The starting design is a nanobody (VHH) of 123 residues that sits across a helix and neighbouring strands of its target, a bacterial cytotoxin. All structures and effects described here come from computation, not from experiment.

Target sequence: MRMARTKLFKKDYKELPKTVQGKFKKKIVLFIGDIKHPSLRVKKMKGNTGVWEASVDMFYRFTFEIHPDHYILRRIGPHDRVLRNP

Starting nanobody: QVQLQESGGGLVQAGGSLRVSCAASGRTSSVDIFAWFRQAPGKEREFLAAMLDDKYTAYGDSVRGRFTISRDYAKNSVDLQLDGLRPEDTAVYYCAAYNIGATFGSANSRTYWGQGTQVTVSS

Co-folded model of the target and the binder:
């Protein structure tokens, strides 16, 4: 599976605290290896066709799309912001 | 534009150890994640370990505590140390490289695979 990210994801990521960026790096390493790993807490988002979310930590999430041959990372940020704008 | 070559596979007795290495060449500055997978005949490809920025690591549950991913700067390789080997570890071991900022539209431009190295563990 290939991986891409949106321009919004790049902007969202740059705005994160450095500590959260580090936590995301650990999670994306795991995501590449096993998207079903329990610590990622992957689930399909309600009200949005084809958009999924995963955990960075207790307060931060990222969203993504699943396509036949790749993932697209969409947004990353505080839980409430990600829910409003997935 | 990135070529990956695995080495270090072979035949080993149960309980033994091997070190497999992944050498990368070409435009490696675009790669931020190196990973190891394995695939036994008739099985799905299984995640073993990955490393981001030579620092952040994750391991598959089946190999945690037995396998160790590391960077060897002298050889310019990403290695996987395989300890406590069992016959069930018999597989082709694959190196992969990723760029998580990749755009889609070019076939395989953001994920690179090696040809694999065979590890066989005899009982």
């Amino acid at each position: 599976m290939r991986m891409a990210r949106t321009k919004l994801f790049k902007k969202d990521y740059k705005e994160l605290p450095k500590t959260v960026q580090g936590k995301f790096k650990k999670k994306i390493v795991l995501f590449i290896g096993d998207i079903k790993h329990p610590s990622l807490r992957v689930k399909k988002m309600k009200g949005n066709t084809g958009v999924w979310e995963a955990s960075v930590d207790m307060f931060y999430r990222f969203t993504f799309e699943i396509h036949p041959d790749h993932y697209i990372l969409r947004r990353i940020g505080p839980h409430d912001r990600v829910l409003r704008n997935p | 534009q990135v070529q990956l070559q695995e080495s270090g596979g072979g035949l080993v007795q149960a309980g033994g150890s091997l070190r497999v290495s992944c050498a990368a060449s070409g435009r490696t500055s675009s790669v931020d994640i190196f990973a190891w997978f394995r695939q036994a005949p008739g099985k799905e490809r299984e995640f073993l370990a990955a490393m981001l920025d030579d620092k952040y690591t994750a391991y598959g549950d089946s190999v945690r505590g037995r396998f160790t991913i590391s960077r060897d700067y002298a050889k310019n390789s990403v290695d996987l140390q395989l300890d406590g080997l069992r016959p069930e570890d018999t597989a082709v071991y694959y190196c992969a490289a990723y760029n998580i900022g990749a755009t889609f539209g070019s076939a395989n431009s953001r994920t690179y695979w090696g040809q694999g190295t065979q590890v066989t563990v005899s009982s």

Residues are numbered sequentially along each chain, not by an antibody scheme. The binder's CDR2 loop lays L52, Y56 and A58 along the target's helix, between G22 and L30, and its D53 forms a salt bridge with target K25. Binder I33 (CDR1) and Y98 (CDR3) meet target I32, while framework F47 covers target G33. Further along CDR3, I100 touches target M3 and I28, F104 lies against target A4, H70 and I72, and T111 reaches target R2.

What does G105→D do in CDR3?

Prediction: Binding is about the same. Neither residue keeps a steady contact with the target. The backbones of binder G101 and F104 gain hydrogen bonds to target R5, without evident benefit.

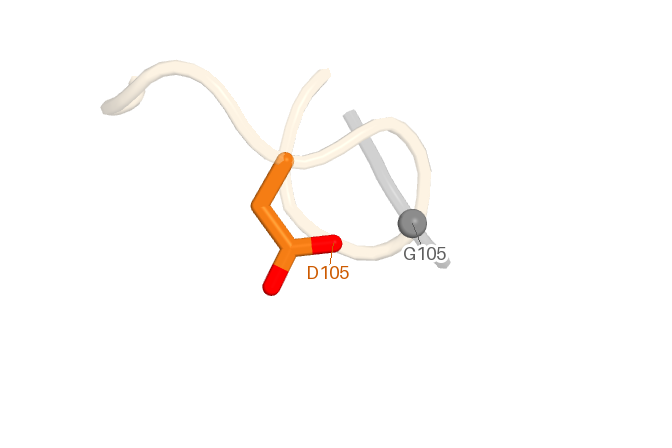
G105→D, with the old binder overlaid on the new pose; old side chains are gray, new ones orange and target residues blue, though none is near enough here. The close-ups each come from a single predicted structure, whose polar contacts are dashed; the description keeps to bonds found in a majority of the models.

How does T111→R fare, later in the same loop?

Prediction: The change is harmless but brings no gain. Arginine rests against target R2 as threonine does, despite the like charges, and binder S109 picks up target M3.

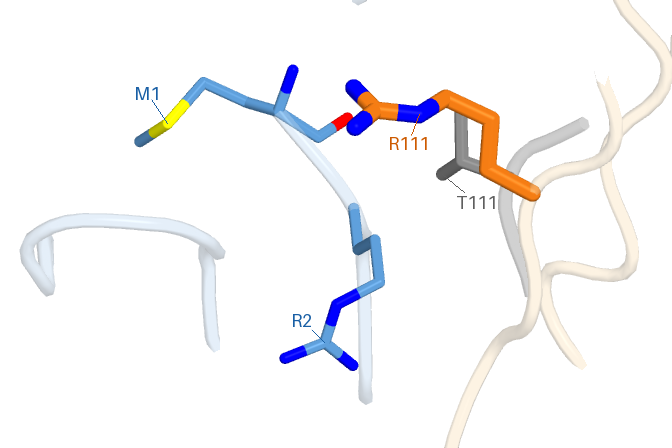
T111→R beside target M1 and R2.

Does N108→Q in CDR3 make a difference?

Prediction: The complex is about as stable as before. Neither amide engages the target steadily, although the backbone of binder G101 gains a hydrogen bond to target R5.

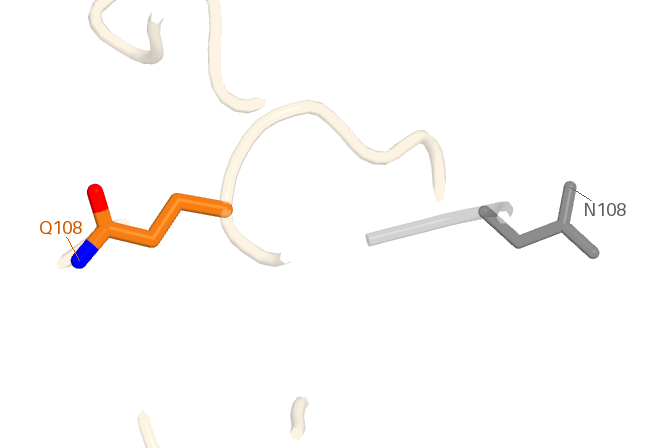
N108→Q, with the old binder overlaid on the new pose.

What follows from I33→H + Y56→F, in CDR1 and CDR2?

Prediction: The pair is expected to destabilize the complex greatly, and the variant cannot be placed reliably. Polar histidine may suit target I32 poorly, while phenylalanine removes a hydroxyl near target K25 and K26. This trial cannot separate their effects.

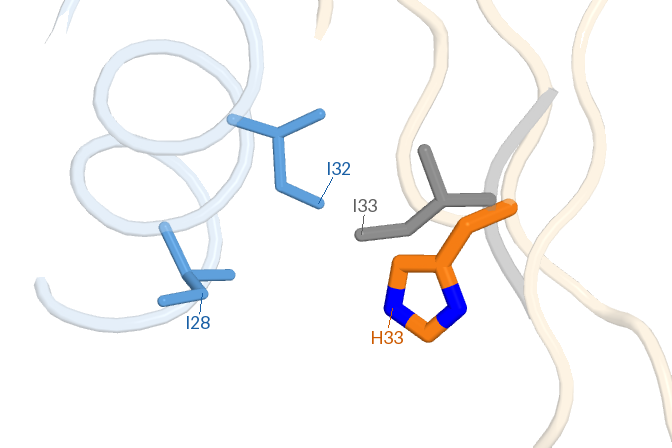
I33→H overlaid on the earlier pose, with target I28 and I32.

What about N108→T?

Prediction: This is an equally good predicted binder. Threonine only grazes target A4 and R5, so the position remains peripheral.

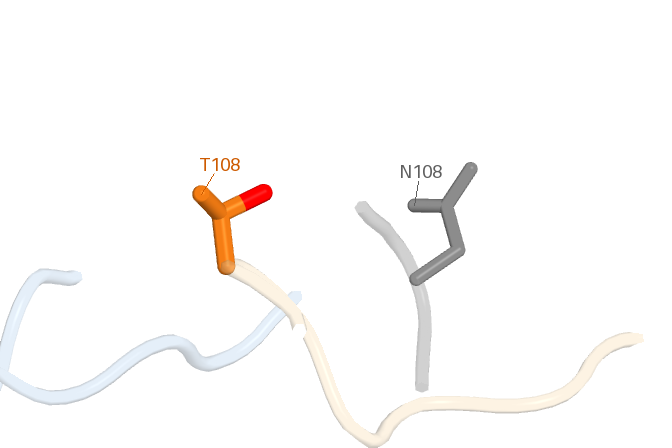
N108→T, with the old binder overlaid on the new pose.

How does CDR2 respond to Y56→F + A58→V?

Prediction: Together they are harmless. In a shifted pose, F56 meets target K26 and V29, V58 keeps target V29, and binder D32 replaces D53 as the partner of target K25. Tolerance of phenylalanine here suggests that histidine at 33 causes the earlier loss.

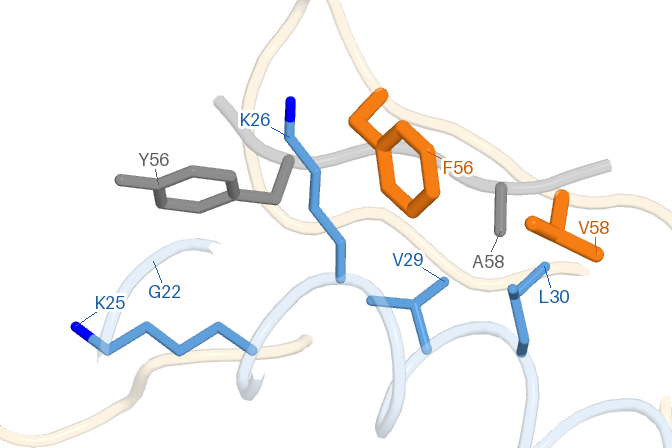
Y56→F + A58→V with target G22, K25, K26, V29 and L30.

And T57→R, between those positions?

Prediction: Binding hardly changes. Both side chains merely brush target V29, and the added charge finds no partner.

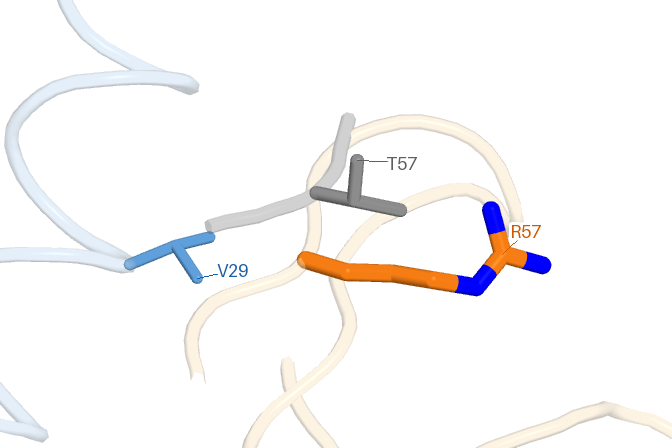
T57→R near target V29.

What happens with I100→R in CDR3?

Prediction: The variant is a poorer predicted binder, and its placement is uncertain. Isoleucine lies against nonpolar target M3 and I28, a setting that probably disfavors a charged group.

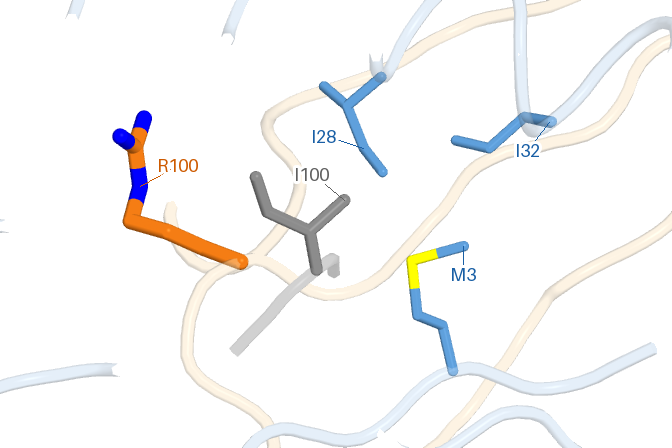
I100→R overlaid on the earlier pose, with target M3, I28 and I32.

What is the effect of A58→L in CDR2?

Prediction: It is neutral. Leucine touches target V29 and L30, as alanine does. The pose adjusts, adding contacts that include a salt bridge from binder D32 to target K25, but with no net advantage.

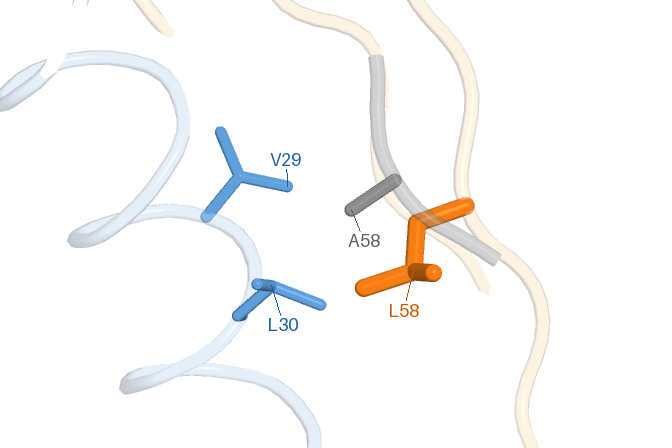
A58→L against target V29 and L30.

What does N99→V do in CDR3?

Prediction: It gives a better predicted binder, which replaces the start as the best design so far. Asparagine skims target M3 and valine has no steady contact, so the effect is probably indirect, perhaps through loop shape. The pose moves: binder I33 gains target V29, framework F37 gains target I32, and binder D32 takes over the K25 salt bridge from D53.

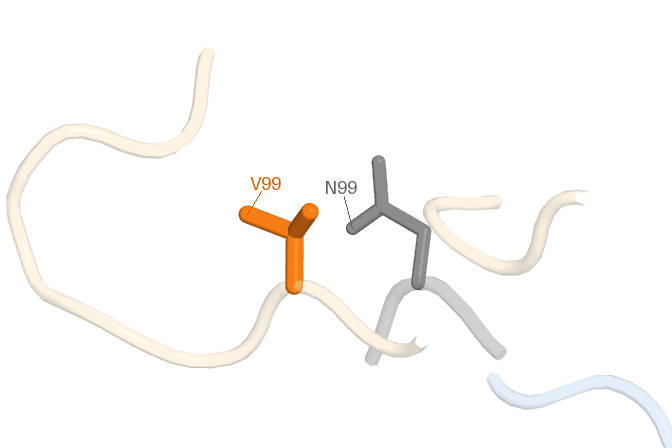
N99→V, with no target residue close enough to draw.

With V99 in place, how does I100→M fare?

Prediction: It is very harmful. In the best design so far, I100 nestles against target F24, K25 and I28, and its backbone hydrogen-bonds to target R5. Methionine instead lies against target M3 and R5, and the pose gives up the contacts gained with V99. Being nonpolar is apparently not enough, and isoleucine's branched shape may matter.

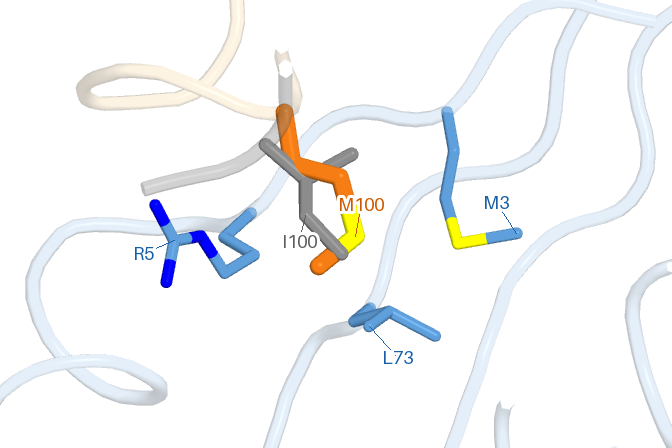
I100→M with target M3, R5 and L73, the old binder overlaid on the new pose.

And I100→T?

Prediction: The complex is strongly destabilized, with no dependable pose. Threonine is branched like isoleucine but smaller and polar, so it probably serves target F24 and I28 less well.

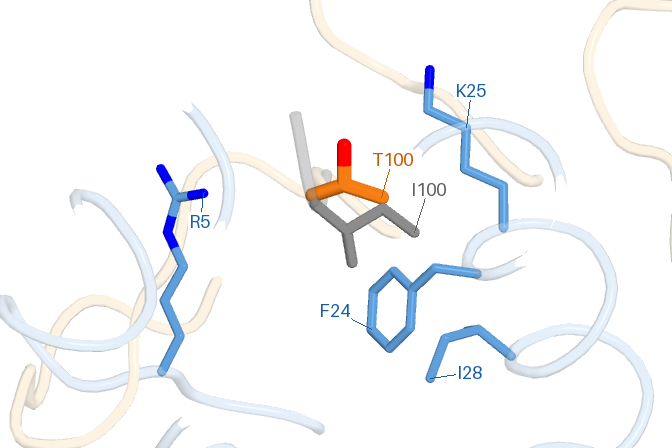
I100→T overlaid on the earlier pose, with target R5, F24, K25 and I28.

What comes of A58→G + N108→I, in CDR2 and CDR3?

Prediction: This is a far better predicted binder, and both changes join V99 in the best design so far. G58 only skirts target V29 and L30, and I108 loses asparagine's faint contact with target R5. The gain may come from the shifted pose, in which binder A50 meets target I32, Y56 meets target G22, and D53 reclaims target K25 from D32. Neither change can be credited alone.

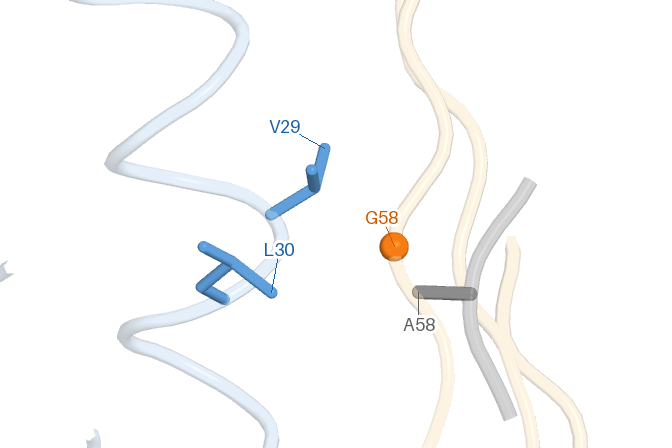
A58→G beside target V29 and L30.

How does A102→D in CDR3 affect this design?

Prediction: It stabilizes the modelled complex and is carried forward. Alanine makes only glancing contact with target A4 and R5, whereas aspartate forms salt bridges with target R5 and K10 and rests against the lysine. Matching this positive patch with a negative charge is the likely reason. Framework F37 and F47 also gain target G33 and D34, respectively.

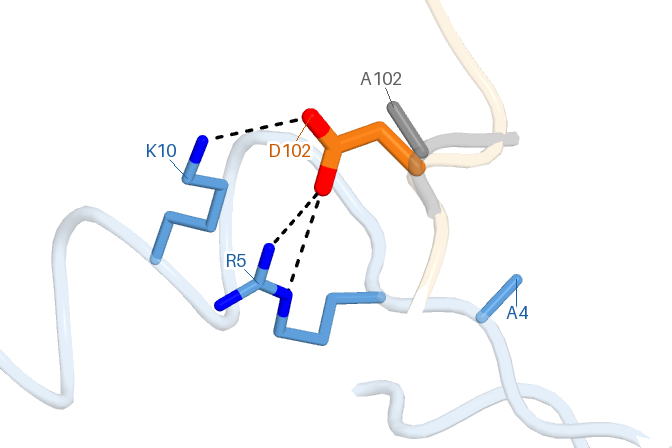
A102→D with target A4, R5 and K10.

What do I100→Y + G101→P do next to that aspartate?

Prediction: The pair is very harmful. Tyrosine keeps target M3 but loses R5. Binder G101 makes backbone hydrogen bonds with the backbone of target M3 and R5, and these vanish with proline, which lacks an amide hydrogen. Binder T103 loses its backbone pairing with R5 too. Disrupted pairing is a plausible cause, though either change could contribute.

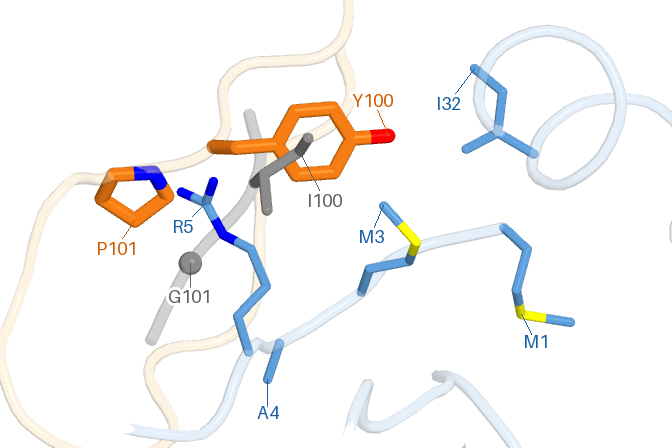
I100→Y + G101→P with target M1, M3, A4, R5 and I32.

How does G58→R in CDR2 compare?

Prediction: It makes a much poorer predicted binder. Arginine contacts target V29 and L30 more fully than glycine, but packing is lost between binder F47, A50 and D102 and target D34, V29 and K10, respectively. Leucine is tolerated in an earlier design, so the trouble may be charge on a nonpolar patch, or bulk in this particular pose.

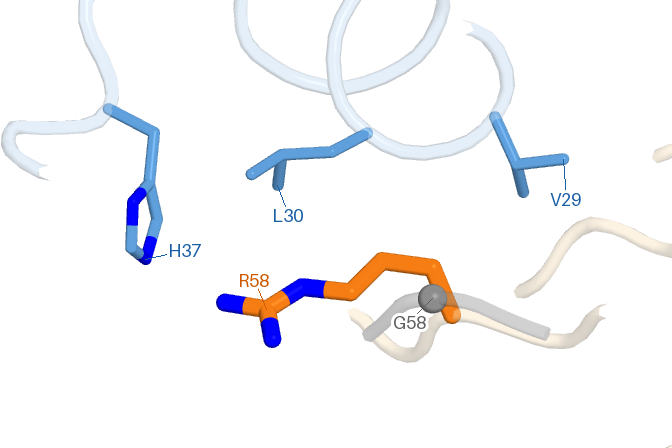
G58→R with target V29, L30 and H37.

What does Y98→S do at the base of CDR3?

Prediction: It destabilizes the modelled complex. The tyrosine ring covers target I32, which little serine scarcely reaches, and binder I33 also loses target V29. Reduced nonpolar packing probably explains the result.

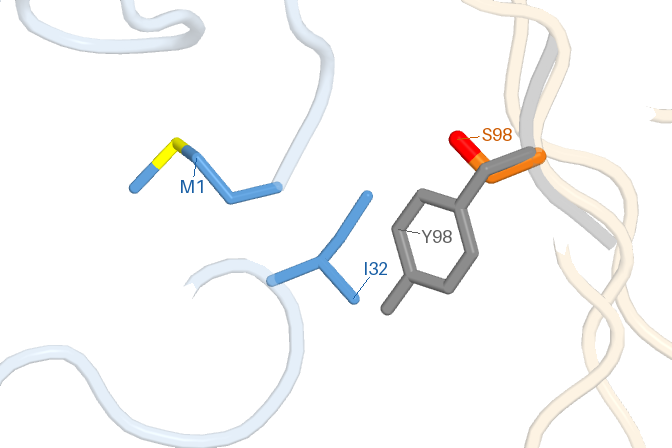
Y98→S with target M1 and I32.

The best design overall carries A58→G + N99→V + A102→D + N108→I. It is a far better predicted binder than the start, with a confidently modelled interface.

Final nanobody: QVQLQESGGGLVQAGGSLRVSCAASGRTSSVDIFAWFRQAPGKEREFLAAMLDDKYTGYGDSVRGRFTISRDYAKNSVDLQLDGLRPEDTAVYYCAAYVIGDTFGSAISRTYWGQGTQVTVSS

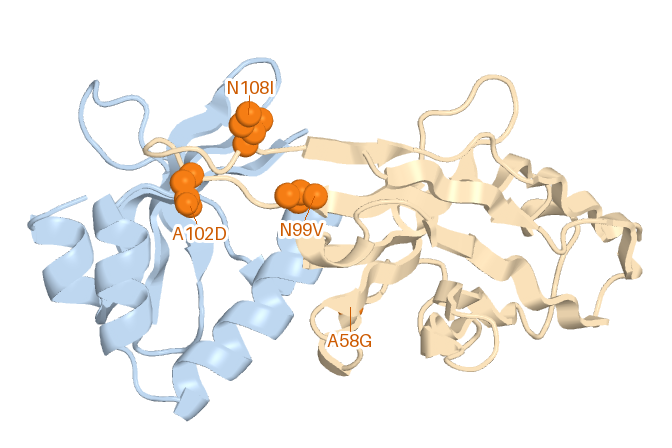
The final complex, with the target pale blue, the binder pale orange and side chains that differ from the start as orange spheres.

What does this target want from a binder?

The predictions favor nonpolar and aromatic cover for the target's V29, I32 and G33, supplied by binder I33, F37, F47, A50 and Y98. Binder L52 and Y56 flank target K25, while acidic D53 pairs with its charge. Along the target's first strand, they favor isoleucine at binder position 100, backbone pairing through G101 and T103, and aspartate at 102 facing target R5 and K10, with binder F104 against target T6, K7 and K10.

Valine at binder position 99 and the combination of G58 and I108 are also favored, apparently through their effect on the pose. The changes tried at 57, 105 and 111 make little difference. The predictions argue against arginine at 58, serine at 98, and arginine, methionine or threonine at 100. Histidine at 33, tyrosine at 100 and proline at 101 also look best avoided, though each is tested only alongside another change.